# A nanobody interface on a DUF2867 domain-containing protein

The target, a DUF2867 domain-containing protein from Alteromonadales: MNGIPTKSSVYQYVHDASFADGFSSLTGYENQSALDMYLSLIQETPVWINMLMSLRNKVVSKFGLKDLGHLAEIEPSKLSSDYKIGDRVGIFILSANEHNEIILEDSDKHLNVKISFYIEPNGKTATVYLNTVVHVKNTLGKVYMFFVGPVHKIIVPSILKKLPRP

The starting binder, a nanobody: QVQLQESGGGLVQPGGSLRLSCAASGSTFEYYRVGWYRQVPGKERELVATIGSGGNEKFADSARGRFTISRGNAKNTVYLQMNNLKPEDTAVYYCWSRSIRPVSEGTWGQGTQVTVSS

Backbone model:
Amino acid sequence: MNGIPTKSSVYQYVHDASFADGFSSLTGYENQSALDMYLSLIQETPVWINMLMSLRNKVVSKFGLKDLGHLAEIEPSKLSSDYKIGDRVGIFILSANEHNEIILEDSDKHLNVKISFYIEPNGKTATVYLNTVVHVKNTLGKVYMFFVGPVHKIIVPSILKKLPRP
Amino acid sequence: QVQLQESGGGLVQPGGSLRLSCAASGSTFEYYRVGWYRQVPGKERELVATIGSGGNEKFADSARGRFTISRGNAKNTVYLQMNNLKPEDTAVYYCWSRSIRPVSEGTWGQGTQVTVSS
């Protein structure tokens, strides 16, 4: 069980994925869009996660892999309504923008990453999912995911903890 | 919704320092991301620095190392300490804030002029 809800648009890509993982958190909800919540959430990422990303980037650049930067490399004042499909959101490209789900993608010659931020409303609360689906394209991508996968399982729940309590 | 009052701008010589203040009225900054943008006439506003409700700081490259951002002891004030000012820092500085509980559109102050000139 990878934790990715069947109603998420990325579920269709799970069957042939090299890595697929979904984490969820219950939060208070006032009908915000998925993009609004995502933008707010990643800007409050704990300092220690940013430090881990910086260390990872230094290591991967020595092996010729893409320096992915930081998740929160976004303009804090840009409104969610100003984003269009194809726009960059941090290190990702926005490929879908629905009220209850956004899809963010990054692809290079080593791997393709799809991120889903999916909202399942229930009145004044919601279950929010952060889903990750990765397709590896070569051996270097496979080695990368072998080391990054365990770190990912620590980072994503820590980010989701920043959502407001119900 | 919070209203923003800026202060502390002025004229300073290169290498000098200024401290900008942004005060909230009607609420506190407890659940807000708050910060500063600046604008040179004819150009778009650009980020200088922000600080999140949990203390996470974000700086533009031009400000990193010279400027610091902090919350005041009263939870309704944010400060921008600007050191080693350069003529390129001349701009109108705007306080900006956005609620994160719930997420809202941002609010802008009226702006305060900072001029760095010999």

The site includes a helical face of the target bearing Asp36, Ser40, Gln43 and Glu44, a loop running from Ala72 to Leu79, and patches around Tyr29 and Pro164. The binder meets it with its three complementarity-determining regions (CDRs) and part of its framework. Residues are numbered sequentially along each chain, not by an antibody scheme.

All complexes here are computer models, and every binding outcome is a prediction drawn from them, not a measurement. Each trial makes one edit to the baseline, the best design up to that point.

## The helical face and the Pro164 patch

Trial 1 changes binder arginine 33 to tyrosine. This CDR1 arginine forms a salt bridge with target Glu44 and a hydrogen bond to the backbone of target Gln43. Predicted affinity after the edit is reduced, and the baseline stands. The binder can no longer be placed reliably, perhaps because a neutral ring cannot replace the charge pair.

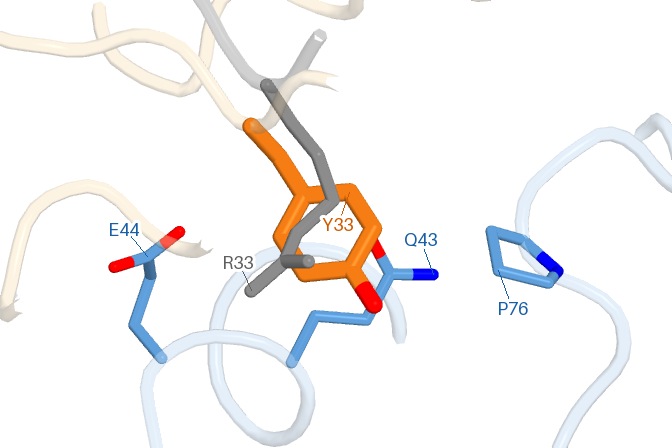
Arginine 33 to tyrosine beside target Gln43, Glu44 and Pro76, with the old side chain gray, the new one orange and target residues blue. In every panel, a dashed line is a polar contact in that particular model; the text counts only contacts that most of the models share.

Trial 2 changes the same arginine 33 to histidine, again replacing the partner of target Gln43 and Glu44. With histidine, engagement is expected to be impaired, and the edit is dropped. The binding arrangement is again uncertain. Histidine is shorter and mostly uncharged at neutral pH, so it probably cannot do the arginine's work.

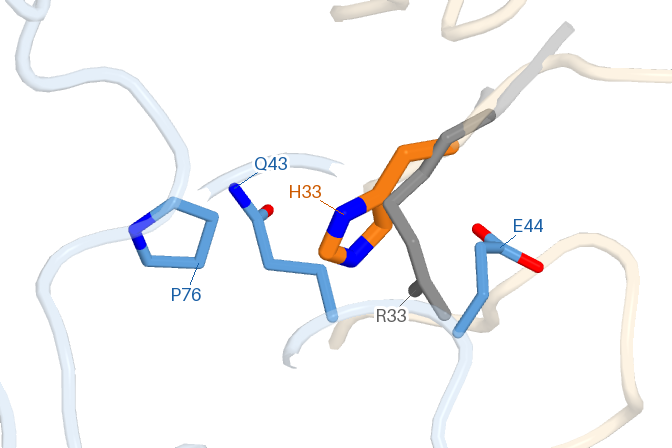
Arginine 33 to histidine, with target Gln43, Glu44 and Pro76.

Trial 3 changes arginine 98 to tryptophan in CDR3. The arginine only brushes target Leu39, Ser40, Gln43 and Pro76. This edit tends to worsen predicted binding and is not kept. No trustworthy complex emerges to explain why, although a rigid ring may fit poorly where a flexible, charged chain lay.

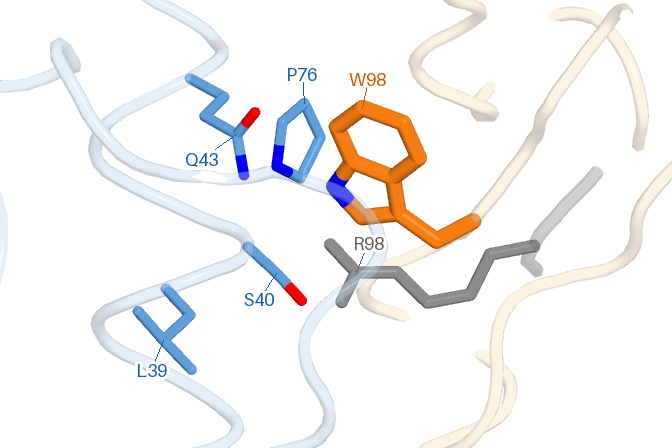
Arginine 98 to tryptophan, with target Leu39, Ser40, Gln43 and Pro76.

Trial 4 changes arginine 101 to tyrosine, at a CDR3 position that rests against target Pro164. The binder's modeled hold tightens, and this design becomes the baseline. Tyr101 keeps the proline contact and adds target Ser40 and Leu163. Aromatic rings pack well against proline, and the broad face likely covers this patch better than arginine does.

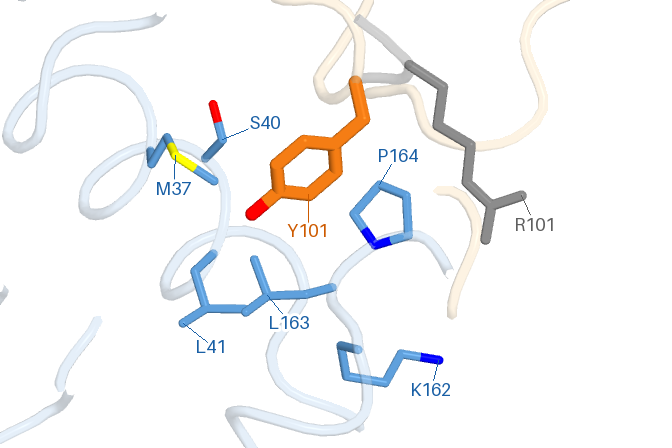
Arginine 101 to tyrosine among target residues including Ser40, Leu163 and Pro164.

Trial 5 changes arginine 33 to lysine, another substitution at the binder's link to target Gln43 and Glu44. Predicted affinity is sharply reduced, so the arginine stays. As with tyrosine and histidine, the model finds no dependable placement. Positive charge alone appears insufficient: arginine's long reach and forked guanidinium group may be needed to engage a carboxylate and a backbone carbonyl together.

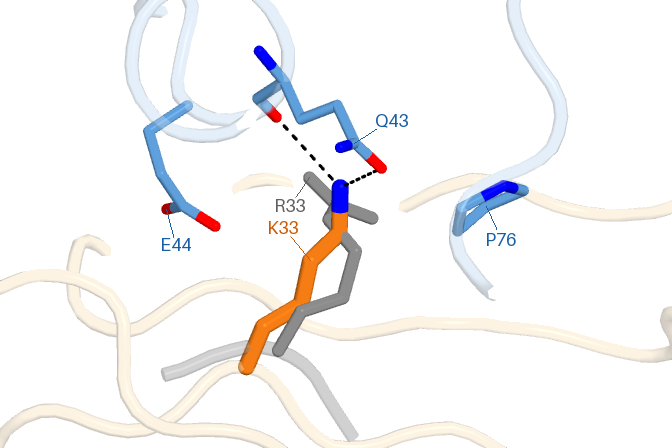
Arginine 33 to lysine, with target Gln43, Glu44 and Pro76.

## CDR2 beside target Thr45 and Val47

Trial 6 changes asparagine 56 to aspartate. In the baseline, this binder asparagine hydrogen bonds to the backbone of target Thr45. If the binder takes on the aspartate, its engagement will likely be impaired, and the edit is set aside. Asp56 brings a negative charge close to target Glu44 and lacks the amide's hydrogen bond donor, either of which could explain the loss. Elsewhere, binder Arg98 gains a bond to target Ser40, while binder Leu47 leaves target Pro76.

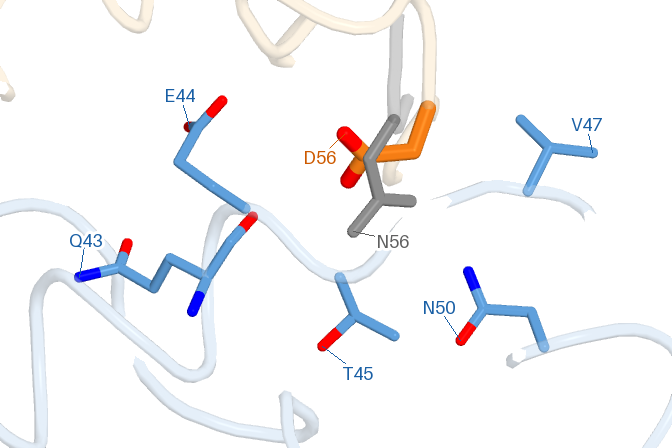
Asparagine 56 to aspartate, with target residues including Gln43, Glu44 and Thr45.

Trial 7 changes binder glycine 55 to asparagine, at a position that grazes target Val47. The edit leaves predicted binding about the same, and the baseline is retained. Asn55 also only grazes the valine, although its neighbor Asn56 gains a hydrogen bond to the backbone of target Gln43. Position 55 seems too peripheral for this side chain to matter.

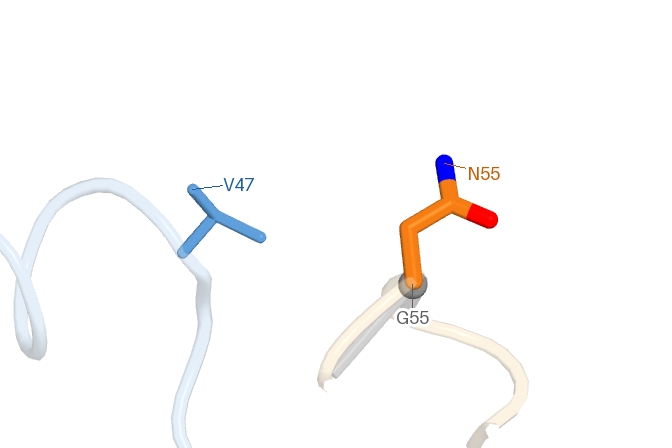
Glycine 55 to asparagine, with target Val47.

## Along the target loop from Pro76 to Leu79

Trial 8 changes serine 104 to asparagine in CDR3, where the serine has only marginal contact with target Leu79. The predicted hold tightens, and Asn104 joins the baseline. Its own contact remains marginal and does not explain the gain. Binder Arg98 and Tyr101 acquire hydrogen bonds to the backbones of target Lys78 and Gly28, respectively, while a few other contacts disappear. The benefit may be indirect, through the way CDR3 settles.

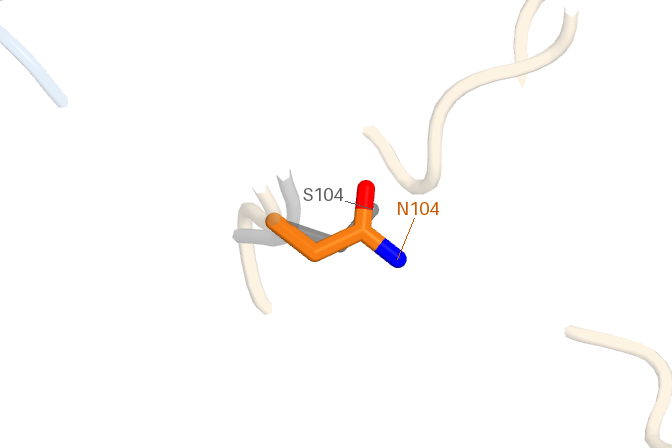
Serine 104 to asparagine, with no target residue near enough to be drawn.

Trial 9 changes threonine 50 to tyrosine in CDR2. The threonine lies lightly against target Pro76. Computed affinity after the edit is reduced, and the threonine stays. Tyr50 does pack on the proline, and some other contacts form. However, binder Arg33 and Asn56 lose their hydrogen bonds to the target backbone, and binder Lys58 comes off Pro76. The larger ring probably makes its contact at its neighbors' expense.

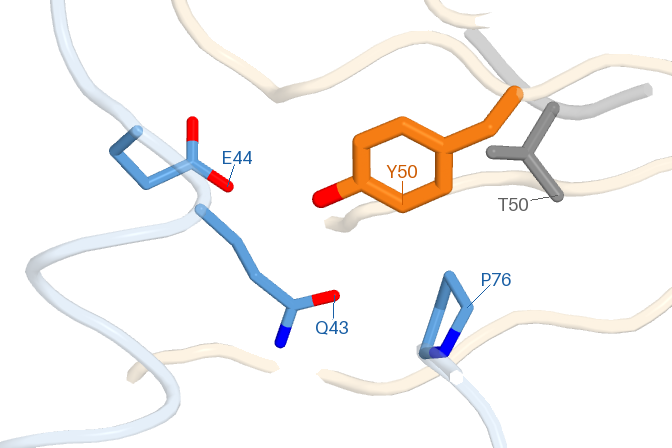
Threonine 50 to tyrosine, with target Gln43, Glu44 and Pro76.

Trial 10 changes glycine 106 to glutamine, at a CDR3 position with no consistent target contact. With glutamine, engagement is expected to be greatly enhanced, and the edit is carried forward. Gln106 hydrogen bonds to the backbone of target Ser77 and packs against both Ser77 and Leu79. It apparently fills unused space, its amide serving the backbone and its methylene groups supplying packing. Binder Leu47 also returns to target Pro76, though the bonds gained in trial 8 are lost.

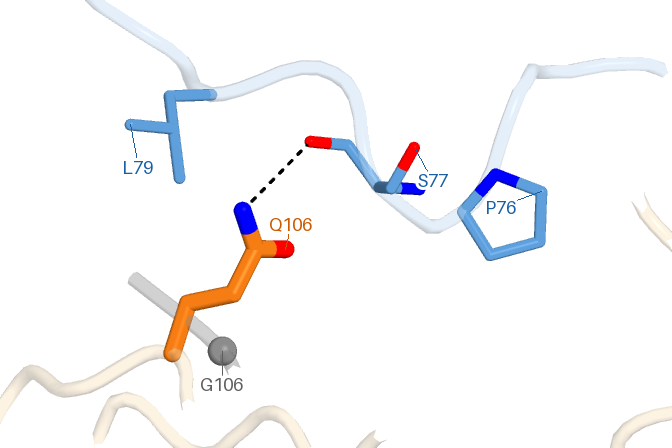
Glycine 106 to glutamine, with target Pro76, Ser77 and Leu79.

## CDR3 and CDR2 across the site

Trial 11 changes binder tyrosine 101 to leucine. In the current baseline, the tyrosine spans target Gly28, Tyr29, Glu30 and Pro164. This edit worsens predicted binding greatly and is discarded. Leu101 keeps only the proline contact. Despite some new contacts elsewhere, binder Ile100 pulls away from target Gln32 and Asp36, and binder Arg98 loses its salt bridge to Asp36. Hydrophobicity alone seems a poor substitute for the ring's length and flat surface.

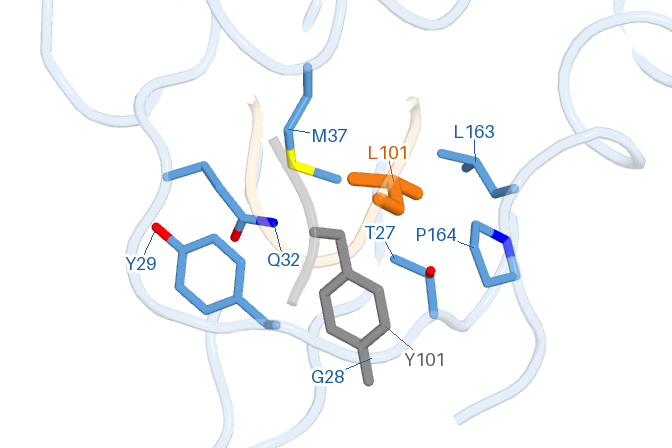
Tyrosine 101 to leucine among target residues including Gly28, Tyr29 and Pro164.

Trial 12 changes lysine 58 to arginine in CDR2. The lysine hydrogen bonds to the backbones of target Ala72 and Ile74 and packs on target Pro76. The modeled hold is essentially unchanged, so the lysine remains. Arg58 reproduces all these contacts. Unlike position 33, this position appears content with either long, positively charged donor.

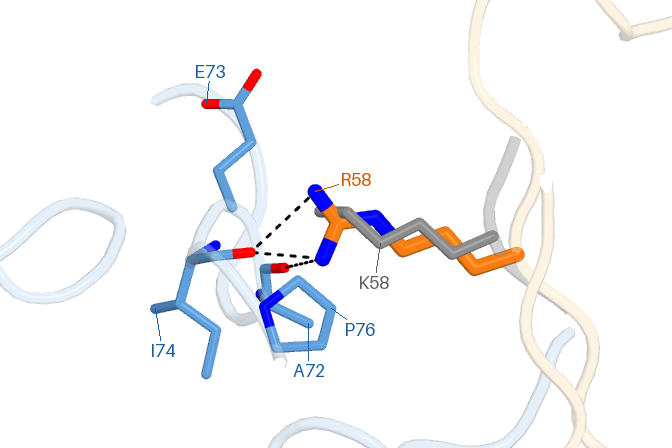
Lysine 58 to arginine, with target Ala72, Glu73, Ile74 and Pro76.

Trial 13 changes binder tyrosine 101 to arginine, restoring the starting residue where the ring covers target Gly28 to Glu30 and Pro164. Predicted affinity is reduced, and the tyrosine is retained. Arg101 touches only the proline. Binder Arg98 finds new polar partners, but binder Tyr31 loses target Pro164. Together with trials 4 and 11, this suggests that tyrosine's broader coverage is what counts.

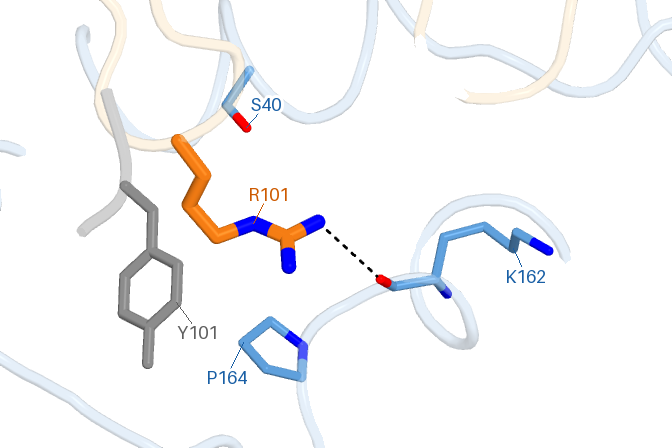
Tyrosine 101 to arginine near target Ser40, Lys162 and Pro164, with the old binder superimposed on the new pose.

Trial 14 changes binder asparagine 104 to arginine. By now, the asparagine makes a hydrogen bond to target Asp36. If the binder takes on the arginine, its engagement will likely be severely impaired, and the baseline stands. Arg104 merely skims target Glu30, Asp36 and Leu79, the binder shifts, and its Arg98 loses the salt bridge to Asp36. Nearby acids do not guarantee a charge pair, and the long side chain may not fit where the compact amide does.

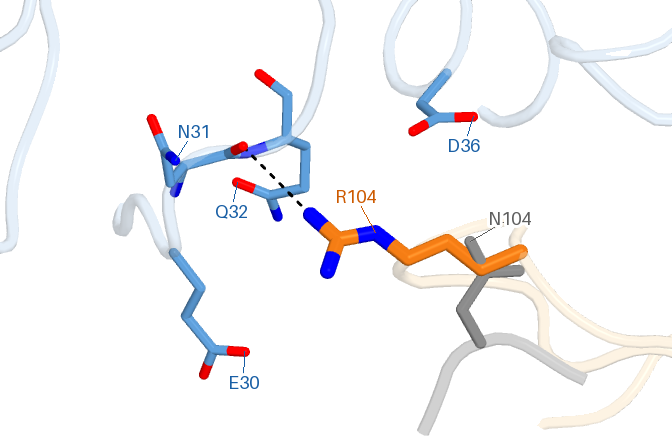
Asparagine 104 to arginine near target Glu30, Asn31, Gln32 and Asp36, with the old binder superimposed on the new pose.

Trial 15 changes binder arginine 98 to tyrosine. The arginine now pairs with target Asp36 and packs on target Leu79. This edit worsens predicted binding greatly and is not adopted. Tyr98 makes only glancing contact with target Asp36 and Ser40, and binder Lys58, Ile100 and Tyr101 also lose contacts. Losing the salt bridge probably contributes, but tryptophan fared poorly before that bridge appeared, so aromatic bulk may itself be unsuitable here.

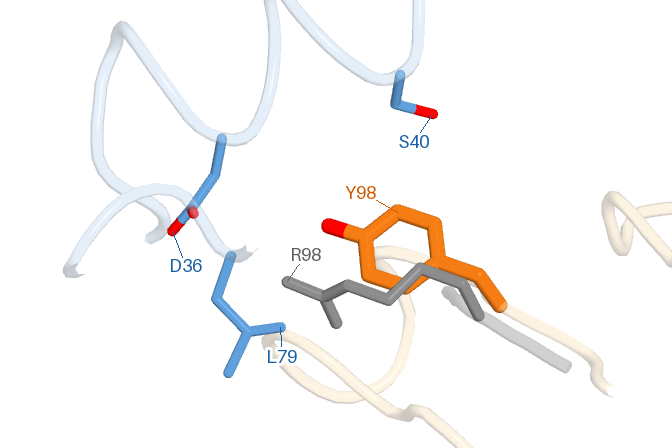
Arginine 98 to tyrosine, with target Asp36, Ser40 and Leu79.

## The assembled interface

The best design overall comes from trial 10: QVQLQESGGGLVQPGGSLRLSCAASGSTFEYYRVGWYRQVPGKERELVATIGSGGNEKFADSARGRFTISRGNAKNTVYLQMNNLKPEDTAVYYCWSRSIYPVNEQTWGQGTQVTVSS

It carries three CDR3 edits: arginine 101 to tyrosine, serine 104 to asparagine and glycine 106 to glutamine. Its interface is modeled with confidence, and it is predicted to bind far better than the starting nanobody.

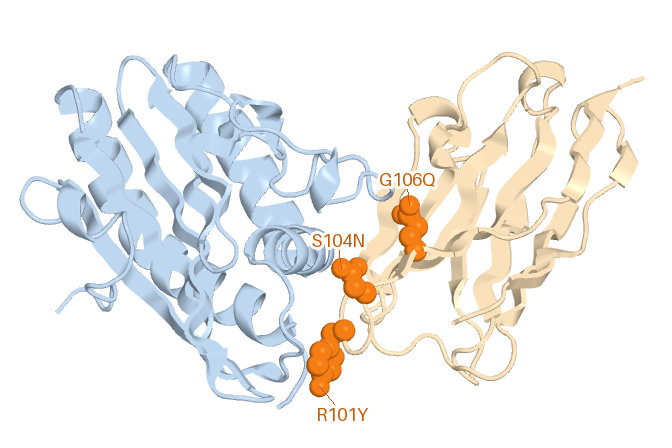
The final complex, with the target pale blue, the binder pale orange and side chains that differ from the start as orange spheres.

On the target's helical face, the predictions favor binder Arg33 against Gln43 and Glu44, with Arg98 and the compact amide of Asn104 against Asp36. Binder Ile100 packs alongside, and Asn56 bonds to the target's Thr45 backbone. Between target Tyr29 and Pro164, they favor tyrosine at binder position 101 over leucine or arginine.

Along the target's Ala72 to Leu79 loop, they favor glutamine at binder position 106 and lysine or arginine at 58, both positions bonding to the backbone. Binder Tyr37, Leu47, Trp96 and Trp108 also hold this loop, although no trial tests them.

The predictions argue against tyrosine, histidine or even lysine at binder position 33, large rings at 50 and 98, a negative charge at 56, and arginine at 104.